Side-chain swaps in a minibinder against a DUF6265 protein

The target was a DUF6265 domain-containing protein from Sphingomonadales.

Target sequence: MRLLPATLLLLATLAAGPATAQETRSAPPGHQPPPAQVAQLGWLAGSWVGEGIDGAPASETYSAPAGGIVAGHFVQTDGAGSVAFMEVVQIAQAGESLVYRLKHFGADLTGWEDKEQVVSFPLVAAEDGALYFDGLTLRRDGPDGLLSAVLVRGDDGTTQEYVFRYRRTAGG

Starting binder: GFKLSEMTFEQKKEYIKLFFLLTFLLRDYDEAVASGKASPEAIEKLRRLVRETAAGMEELAQTLKPDNREKALRIAASARAEVA

Co-folded model of the target and the binder:
């Protein structure tokens, strides 16, 4: 039911020069999440820092796999030394596959979603060093890099990607 | 896209919150409708949350400079139309 913007798709297909490859993948109708195990996500563990929204510093941190989950968090700063918002993240074993879950919080840890509301992204594909959830991607970006991408709505009703390119920091 | 540099810190924080809430509420709404398995009550709750968040975006828009105001109002209108 969500409209894919014809104008943006048409512009992307008409572009003659180099285009940034889309980082996110979406589940086709009837897609079954492929087999994957949380225990195999040790490569993601650690702290990752880079630039986020409006060029302001952002970071993601992920635990080592334990108890069927990888726990983590995302922090977006405002560029003036304060936190704009954060996320609490979980990559969880979901049957034989994986799901990425998050909730958003303000700097004071006041939640944005209703108490029982969780944002979820079922797995679409897993490759060595890459997890493609439905609209959210985590992949290696070189030996010390992590790319995180999420599909969001644009201001004209189209979809667009926010891409975060991180480097591993000390302790990770 | 928005020109976030033309917003105050408080406007940016509120915009980012409302923008991400709408993005993921509309995704949940689309999935609930497409699945055919969500209850009418669950779908109506999602519609209400979208409308409330759109109202917040409309309120924020009134504080923004004209270019950003127009864009924020378009986002809210699109969200309302999708769940109408």
């Amino acid at each position: 039911m969500r409209l894919l913007p014809a104008t943006l798709l048409l512009l992307a297909t008409l572009a003659a020069g180099p285009a940034t490859a889309q980082e996110t993948r979406s589940a086709p109708p009837g897609h079954q999440p492929p087999p994957a195990q949380v225990a195999q996500l040790g490569w993601l563990a650690g702290s990752w820092v880079g630039e986020g929204i409006d060029g302001a510093p952002a970071s993601e941190t992920y635990s080592a796999p334990a108890g069927g989950i990888v726990a983590g968090h995302f922090v977006q700063t405002d560029g003036a030394g304060s936190v704009a918002f954060m996320e609490v993240v979980q990559i969880a074993q979901a049957g034989e596959s994986l799901v990425y879950r998050l909730k958003h919080f303000g700097a004071d840890l006041t939640g944005w979603e209703d108490k029982e509301q969780v944002v979820s992204f079922p797995l679409v594909a897993a490759e060595d060093g890459a997890l493609y959830f439905d609209g959210l991607t985590l992949r290696r970006d070189g030996p010390d890099g992590l790319l995180s991408a999420v599909l969001v709505r644009g201001d004209d009703g189209t979809t667009q990607e926010y891409v975060f390119r991180y480097r591993r920091t000390a302790g990770g | 896209g928005f020109k976030l540099s033309e917003m105050t810190f408080e406007q940016k924080k509120e915009y980012i919150k409302l923008f991400f809430l709408l993005t993921f509420l509309l995704r949940d709404y689309d999935e609930a409708v497409a699945s055919g398995k969500a209850s009418p009550e669950a779908i109506e709750k999602l519609r209400r949350l979208v409308r409330e968040t759109a109202a917040g975006m409309e309120e924020l828009a009134q504080t923004l400079k004209p270019d950003n105001r127009e864009k924020a109002l378009r986002i809210a209108a699109s969200a309302r139309a999708e769940v109408a």

All structures and outcomes here were computed predictions, not laboratory measurements.

1. The first candidate put phenylalanine in place of Thr23 and tryptophan in place of Arg27, both in binder helix 1. Thr23 had rested on target Val152 and hydrogen-bonded to the backbone of target Arg153, while Arg27 lay against target Phe121. Predicted binding fell sharply, and the starting design remained the current lead. The binder could no longer be placed reliably on the target. The bulky rings may have crowded the interface, but neither swap was tested alone.

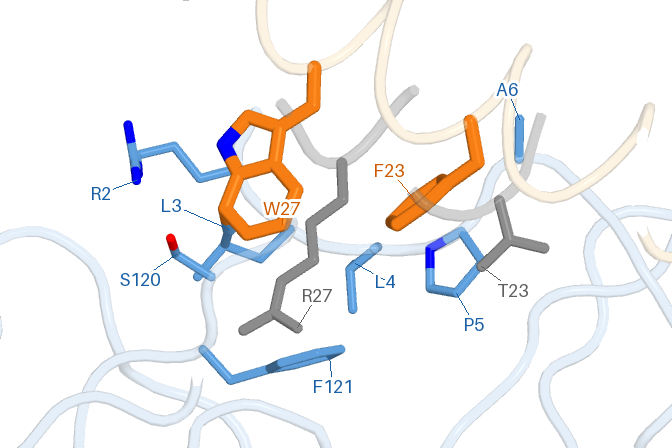
Phenylalanine and tryptophan in place of Thr23 and Arg27, with old side chains gray, new ones orange, and target residues including Ser120 and Phe121 blue. These views use one predicted model apiece and draw its polar contacts as dashes; the discussion ignores those that don't recur across predictions.

2. Helix 1 received tyrosine in place of Leu21, which had touched target Trp112 and Glu113, and glutamine in place of Leu25, which had grazed target Gln117. The pair was predicted to harm binding and was dropped. The tyrosine only brushed those target residues, the glutamine made no lasting contact, and the binder shifted, its Lys12 trading target Asp54 for Asp78. More polar side chains may have loosened the helix's seating.

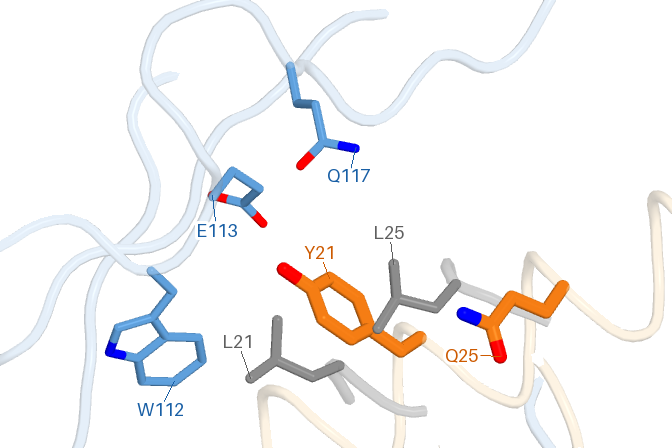
Tyrosine and glutamine in place of Leu21 and Leu25, with target Trp112, Glu113 and Gln117.

3. This candidate had methionine in place of Phe19, a helix 1 residue that had leaned on target Val152, Arg153 and Tyr162. With the swap introduced, modelled binding improved, and the candidate became the current lead. The methionine lay against target Arg153 and Gly154, while binder Phe9 and Lys13 reached target Ala84. A flexible chain probably suited this target strand better than a rigid ring.

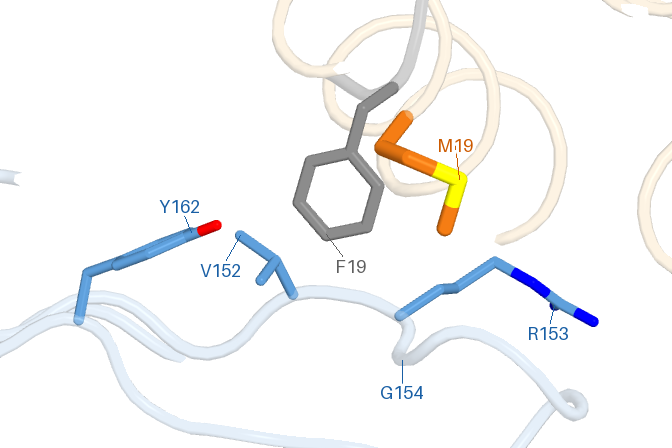
Methionine in place of Phe19, with target Val152, Arg153, Gly154 and Tyr162.

4. Next came leucine in place of Ile16 in helix 1 and methionine in place of Ile75 in helix 3. The isoleucines had touched target Ile53 and Asp155, respectively. The candidate outperformed the current lead in the predictions, and both swaps were carried forward. The leucine met target Ile53 and Phe85, and the methionine met target Arg153 and Gly154. Either might have improved packing, so the credit could not be divided.

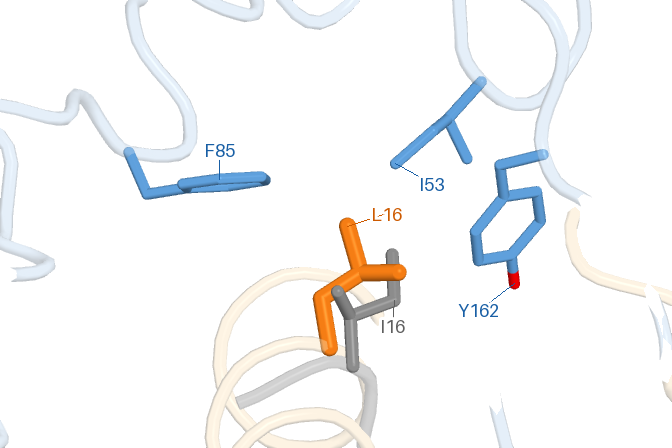
Leucine in place of Ile16, with target Ile53, Phe85 and Tyr162.

5. Histidine went in place of both Leu49 in helix 2, which had skimmed target Asp114 and Gln117, and Lys71 in helix 3, which had touched target Asp155. Expected binding was on par with the current lead's, and neither swap was kept. Each histidine stayed by the same target aspartate as its predecessor, which may explain the tie.

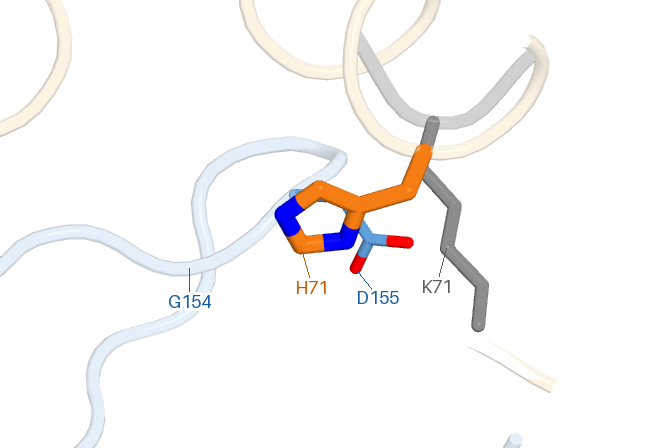
Histidine in place of Lys71, with target Gly154 and Asp155.

6. Tyrosine in place of Phe9 added a hydroxyl to a helix 1 ring that had covered target Asp78, Ser82, Val83 and Ala84. It made no appreciable difference to predicted binding, and the current lead stood. The tyrosine settled against target Asp78 and Ala80, suggesting that this loop accepted more than one arrangement.

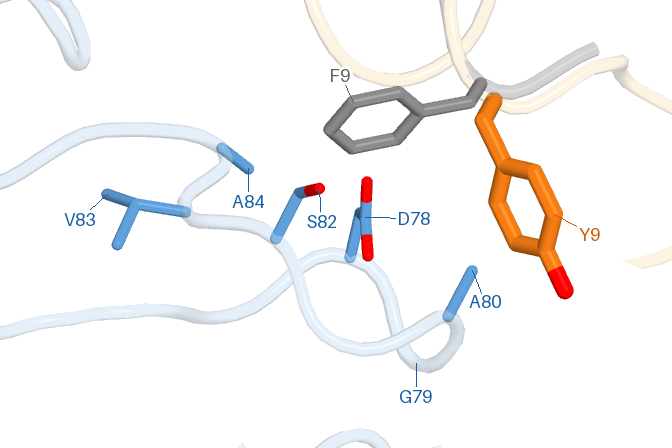
Tyrosine in place of Phe9, with target Asp78, Ala80, Ser82, Val83 and Ala84.

7. This candidate carried tyrosine in place of Arg27. In the current lead, the arginine lay on target Phe121, formed a salt bridge with target Asp134 and hydrogen-bonded to the target backbone at Ser120 and Asp134. Computed binding was essentially unchanged, and the arginine stayed. The tyrosine touched target Met1 and hydrogen-bonded to target Asp134, perhaps replacing some of what was lost.

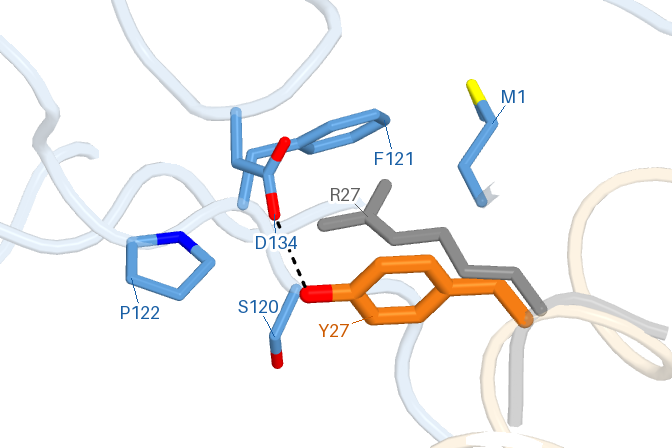
Tyrosine in place of Arg27, with target Met1, Ser120, Phe121 and Asp134.

8. Glutamine in place of Arg27, the partner of target Asp134, came with isoleucine in place of binder Val83, a helix 3 residue without a regular target contact. The pair was predicted to be neutral for binding and was set aside. The glutamine only grazed target Ser120, and the isoleucine found no partner, which suggested that the salt bridge was dispensable.

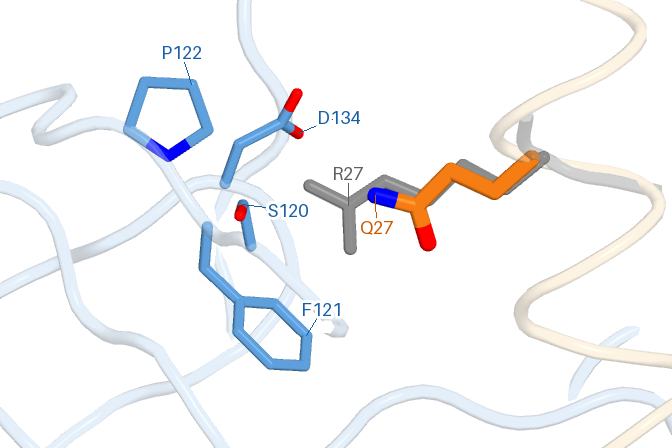
Glutamine in place of Arg27, with target Ser120, Phe121 and Asp134.

9. The swaps here were proline in place of Arg27, beside target Phe121 and Asp134, and lysine in place of Leu49, near target Asp114 and Gln117. With both introduced, modelled binding stayed about the same, and the current lead was retained. The proline had no stable contact, while the lysine formed a salt bridge with target Asp114 and a hydrogen bond with target Gln117. A gain may have offset a loss, or both positions may have mattered little.

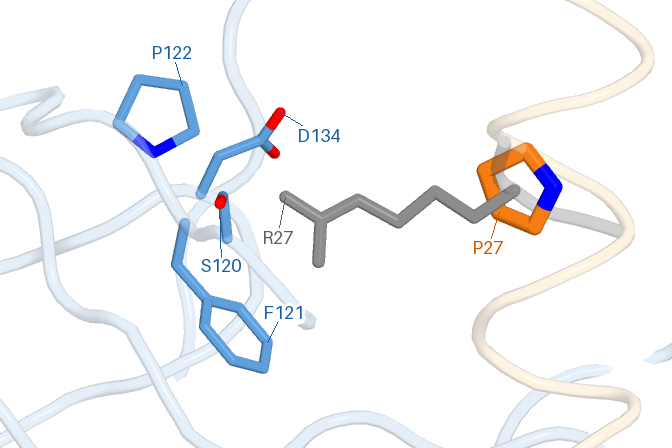
Proline in place of Arg27, with target Ser120, Phe121 and Asp134.

10. This candidate combined histidine in place of Lys12, the helix 1 salt-bridge partner of target Asp54, with proline in place of Arg47, which lay outside the interface in helix 2. It underperformed the current lead in the predictions and was dropped. The histidine hydrogen-bonded to target Asp54, but the binder shifted. The lost charge pair, a helix disturbed by proline, or both could have been responsible.

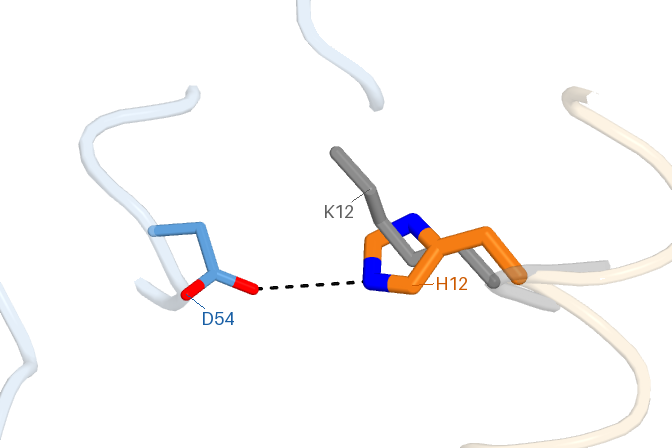
Histidine in place of Lys12, with target Asp54.

11. Glutamine in place of Arg27 was then tried alone, again replacing the side chain that met target Ser120, Phe121 and Asp134. Expected binding was level with that of the current lead, which was kept. The glutamine merely brushed target Leu151, the clearest sign that the arginine's polar network added little net benefit.

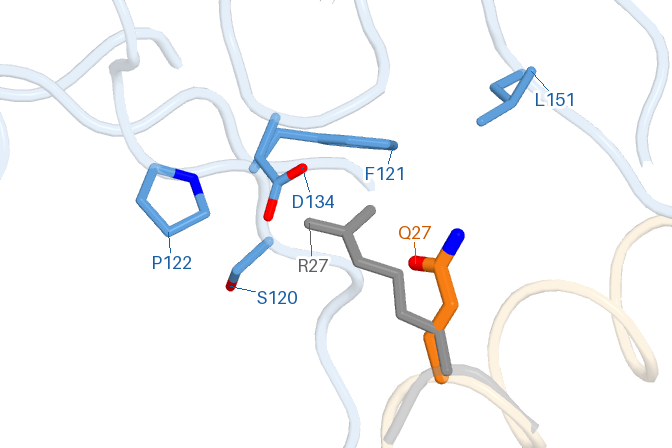
Glutamine in place of Arg27, with target Ser120, Phe121, Asp134 and Leu151.

12. Helix 1 received serine in place of Phe20 and tryptophan in place of Arg27. The phenylalanine had nestled among target Ile53, Phe85, Trp112, Val152 and Tyr162, and the arginine had paired with target Asp134. The swaps hurt predicted binding and were discarded. The serine reached only target Trp112, and the tryptophan rested on target Leu151. Emptying a hydrophobic pocket was the likeliest cause, although the tryptophan could have contributed.

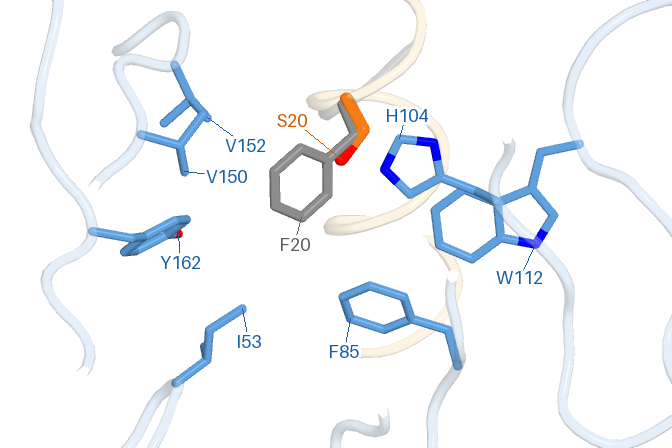
Serine in place of Phe20, with target Ile53, Phe85, Trp112, Val152 and Tyr162.

13. Isoleucine went in place of Phe2, which had touched target Asp155 from the binder's opening loop, and glutamine in place of Met19, which by now lay on target Val152 and Tyr162. Predicted binding improved, and the current lead took both swaps. The isoleucine made no lasting contact. The glutamine kept the methionine's packing and added hydrogen bonds to target Gln160, Tyr162 and the Arg153 backbone. Its amide offered a plausible explanation, though the two swaps were not separated.

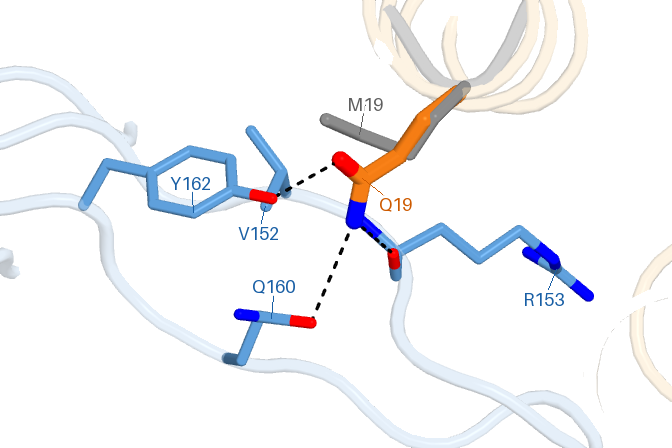
Glutamine in place of Met19, with target Val152, Arg153, Gln160 and Tyr162.

14. Phenylalanine in place of Gln19 restored the starting residue where the amide had bonded to target Arg153, Gln160 and Tyr162. The swap was predicted to be detrimental to binding, and glutamine stayed. The ring pressed against target Val152, Arg153 and Tyr162 but could not supply those hydrogen bonds. Having trailed both methionine and glutamine, it probably suffered from its bulk and rigidity as well.

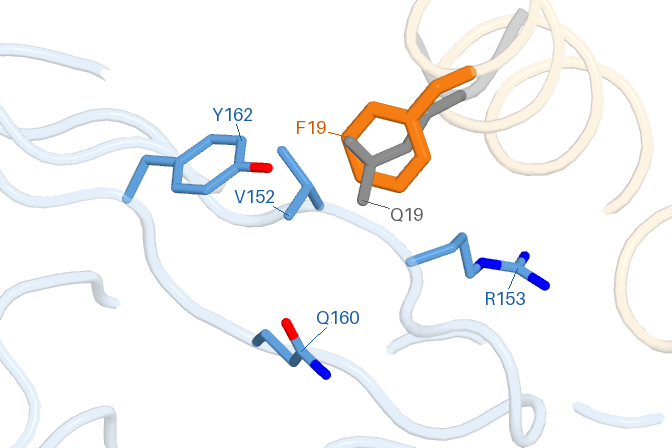
Phenylalanine in place of Gln19, with target Val152, Arg153, Gln160 and Tyr162.

15. This candidate had alanine in place of Ser5, a loop residue grazing target Asp54, and glutamine in place of Lys17, which lay on target Trp112 from helix 1. With these introduced, computed binding held roughly steady, and neither was adopted. Both contacts persisted, so the packing on the tryptophan apparently did not need a positive charge.

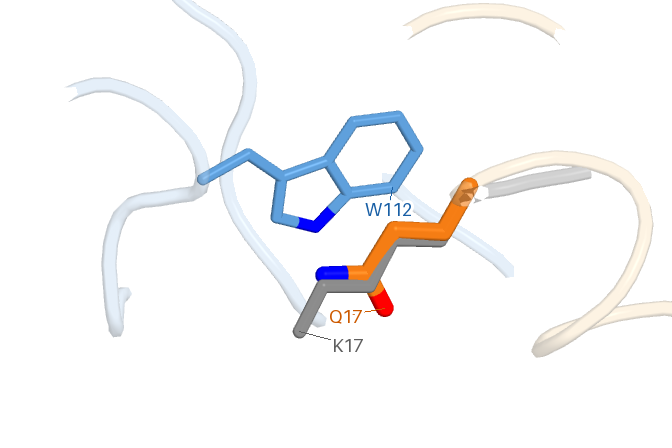
Glutamine in place of Lys17, with target Trp112.

16. Asparagine in place of Phe9 was paired with histidine in place of Met75. The ring had touched target Asp78, Ser82 and Ala84, and the methionine target Gly154 and Asp155. The candidate matched the current lead in the predictions and did not replace it. The asparagine kept only target Asp78, while the histidine lay along target Arg153 to Asp155 and hydrogen-bonded to that backbone. Opposing effects may have cancelled.

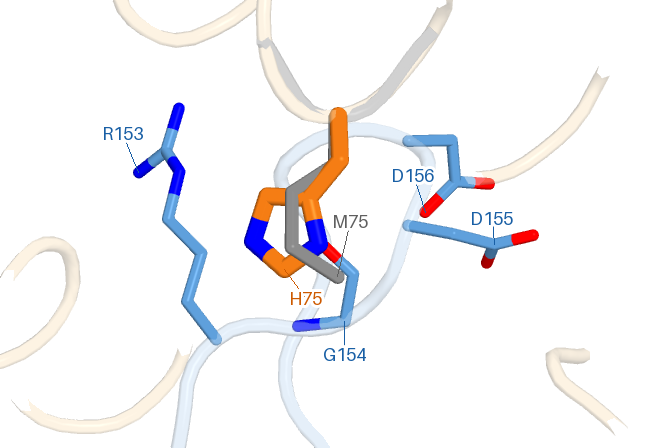
Histidine in place of Met75, with target Arg153, Gly154, Asp155 and Asp156.

The best design overall was candidate 13, predicted to bind far better than the start. It carried isoleucine in place of Phe2, leucine in place of Ile16, glutamine in place of Phe19 and methionine in place of Ile75.

Final binder: GIKLSEMTFEQKKEYLKLQFLLTFLLRDYDEAVASGKASPEAIEKLRRLVRETAAGMEELAQTLKPDNREKALRMAASARAEVA

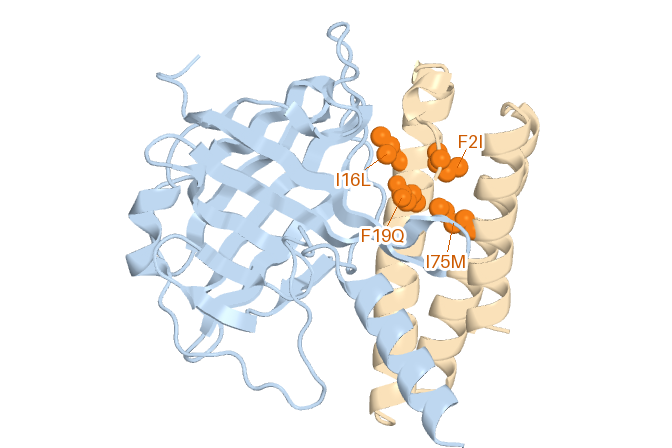
The final complex, with the target pale blue, the binder pale orange and the side chains that differ from the start as orange spheres.

The predictions favored a binder whose first helix set a large hydrophobic side chain, Phe20, among target Ile53, Phe85, Trp112, Val152 and Tyr162, flanked by binder Leu16, Leu21 and Phe24, the last of which was never varied. At binder position 19 they preferred a flexible side chain to phenylalanine, with glutamine able both to pack and to hydrogen-bond. The best design also kept the small, polar Thr23 against the backbone of target Arg153 and the positive Lys12 beside target Asp54, and laid Met75 along target Gly154 and Asp155, though the evidence for each came from paired swaps.

Binder positions 9, 17, 49 and 71 tolerated change without predicted gain, and position 27 accepted tyrosine, glutamine and proline. Besides phenylalanine at 19, the predictions disfavored bulky rings at 23 and 27 together, serine at 20 with tryptophan at 27, more polar residues at 21 and 25 together, and histidine at 12 combined with proline in helix 2.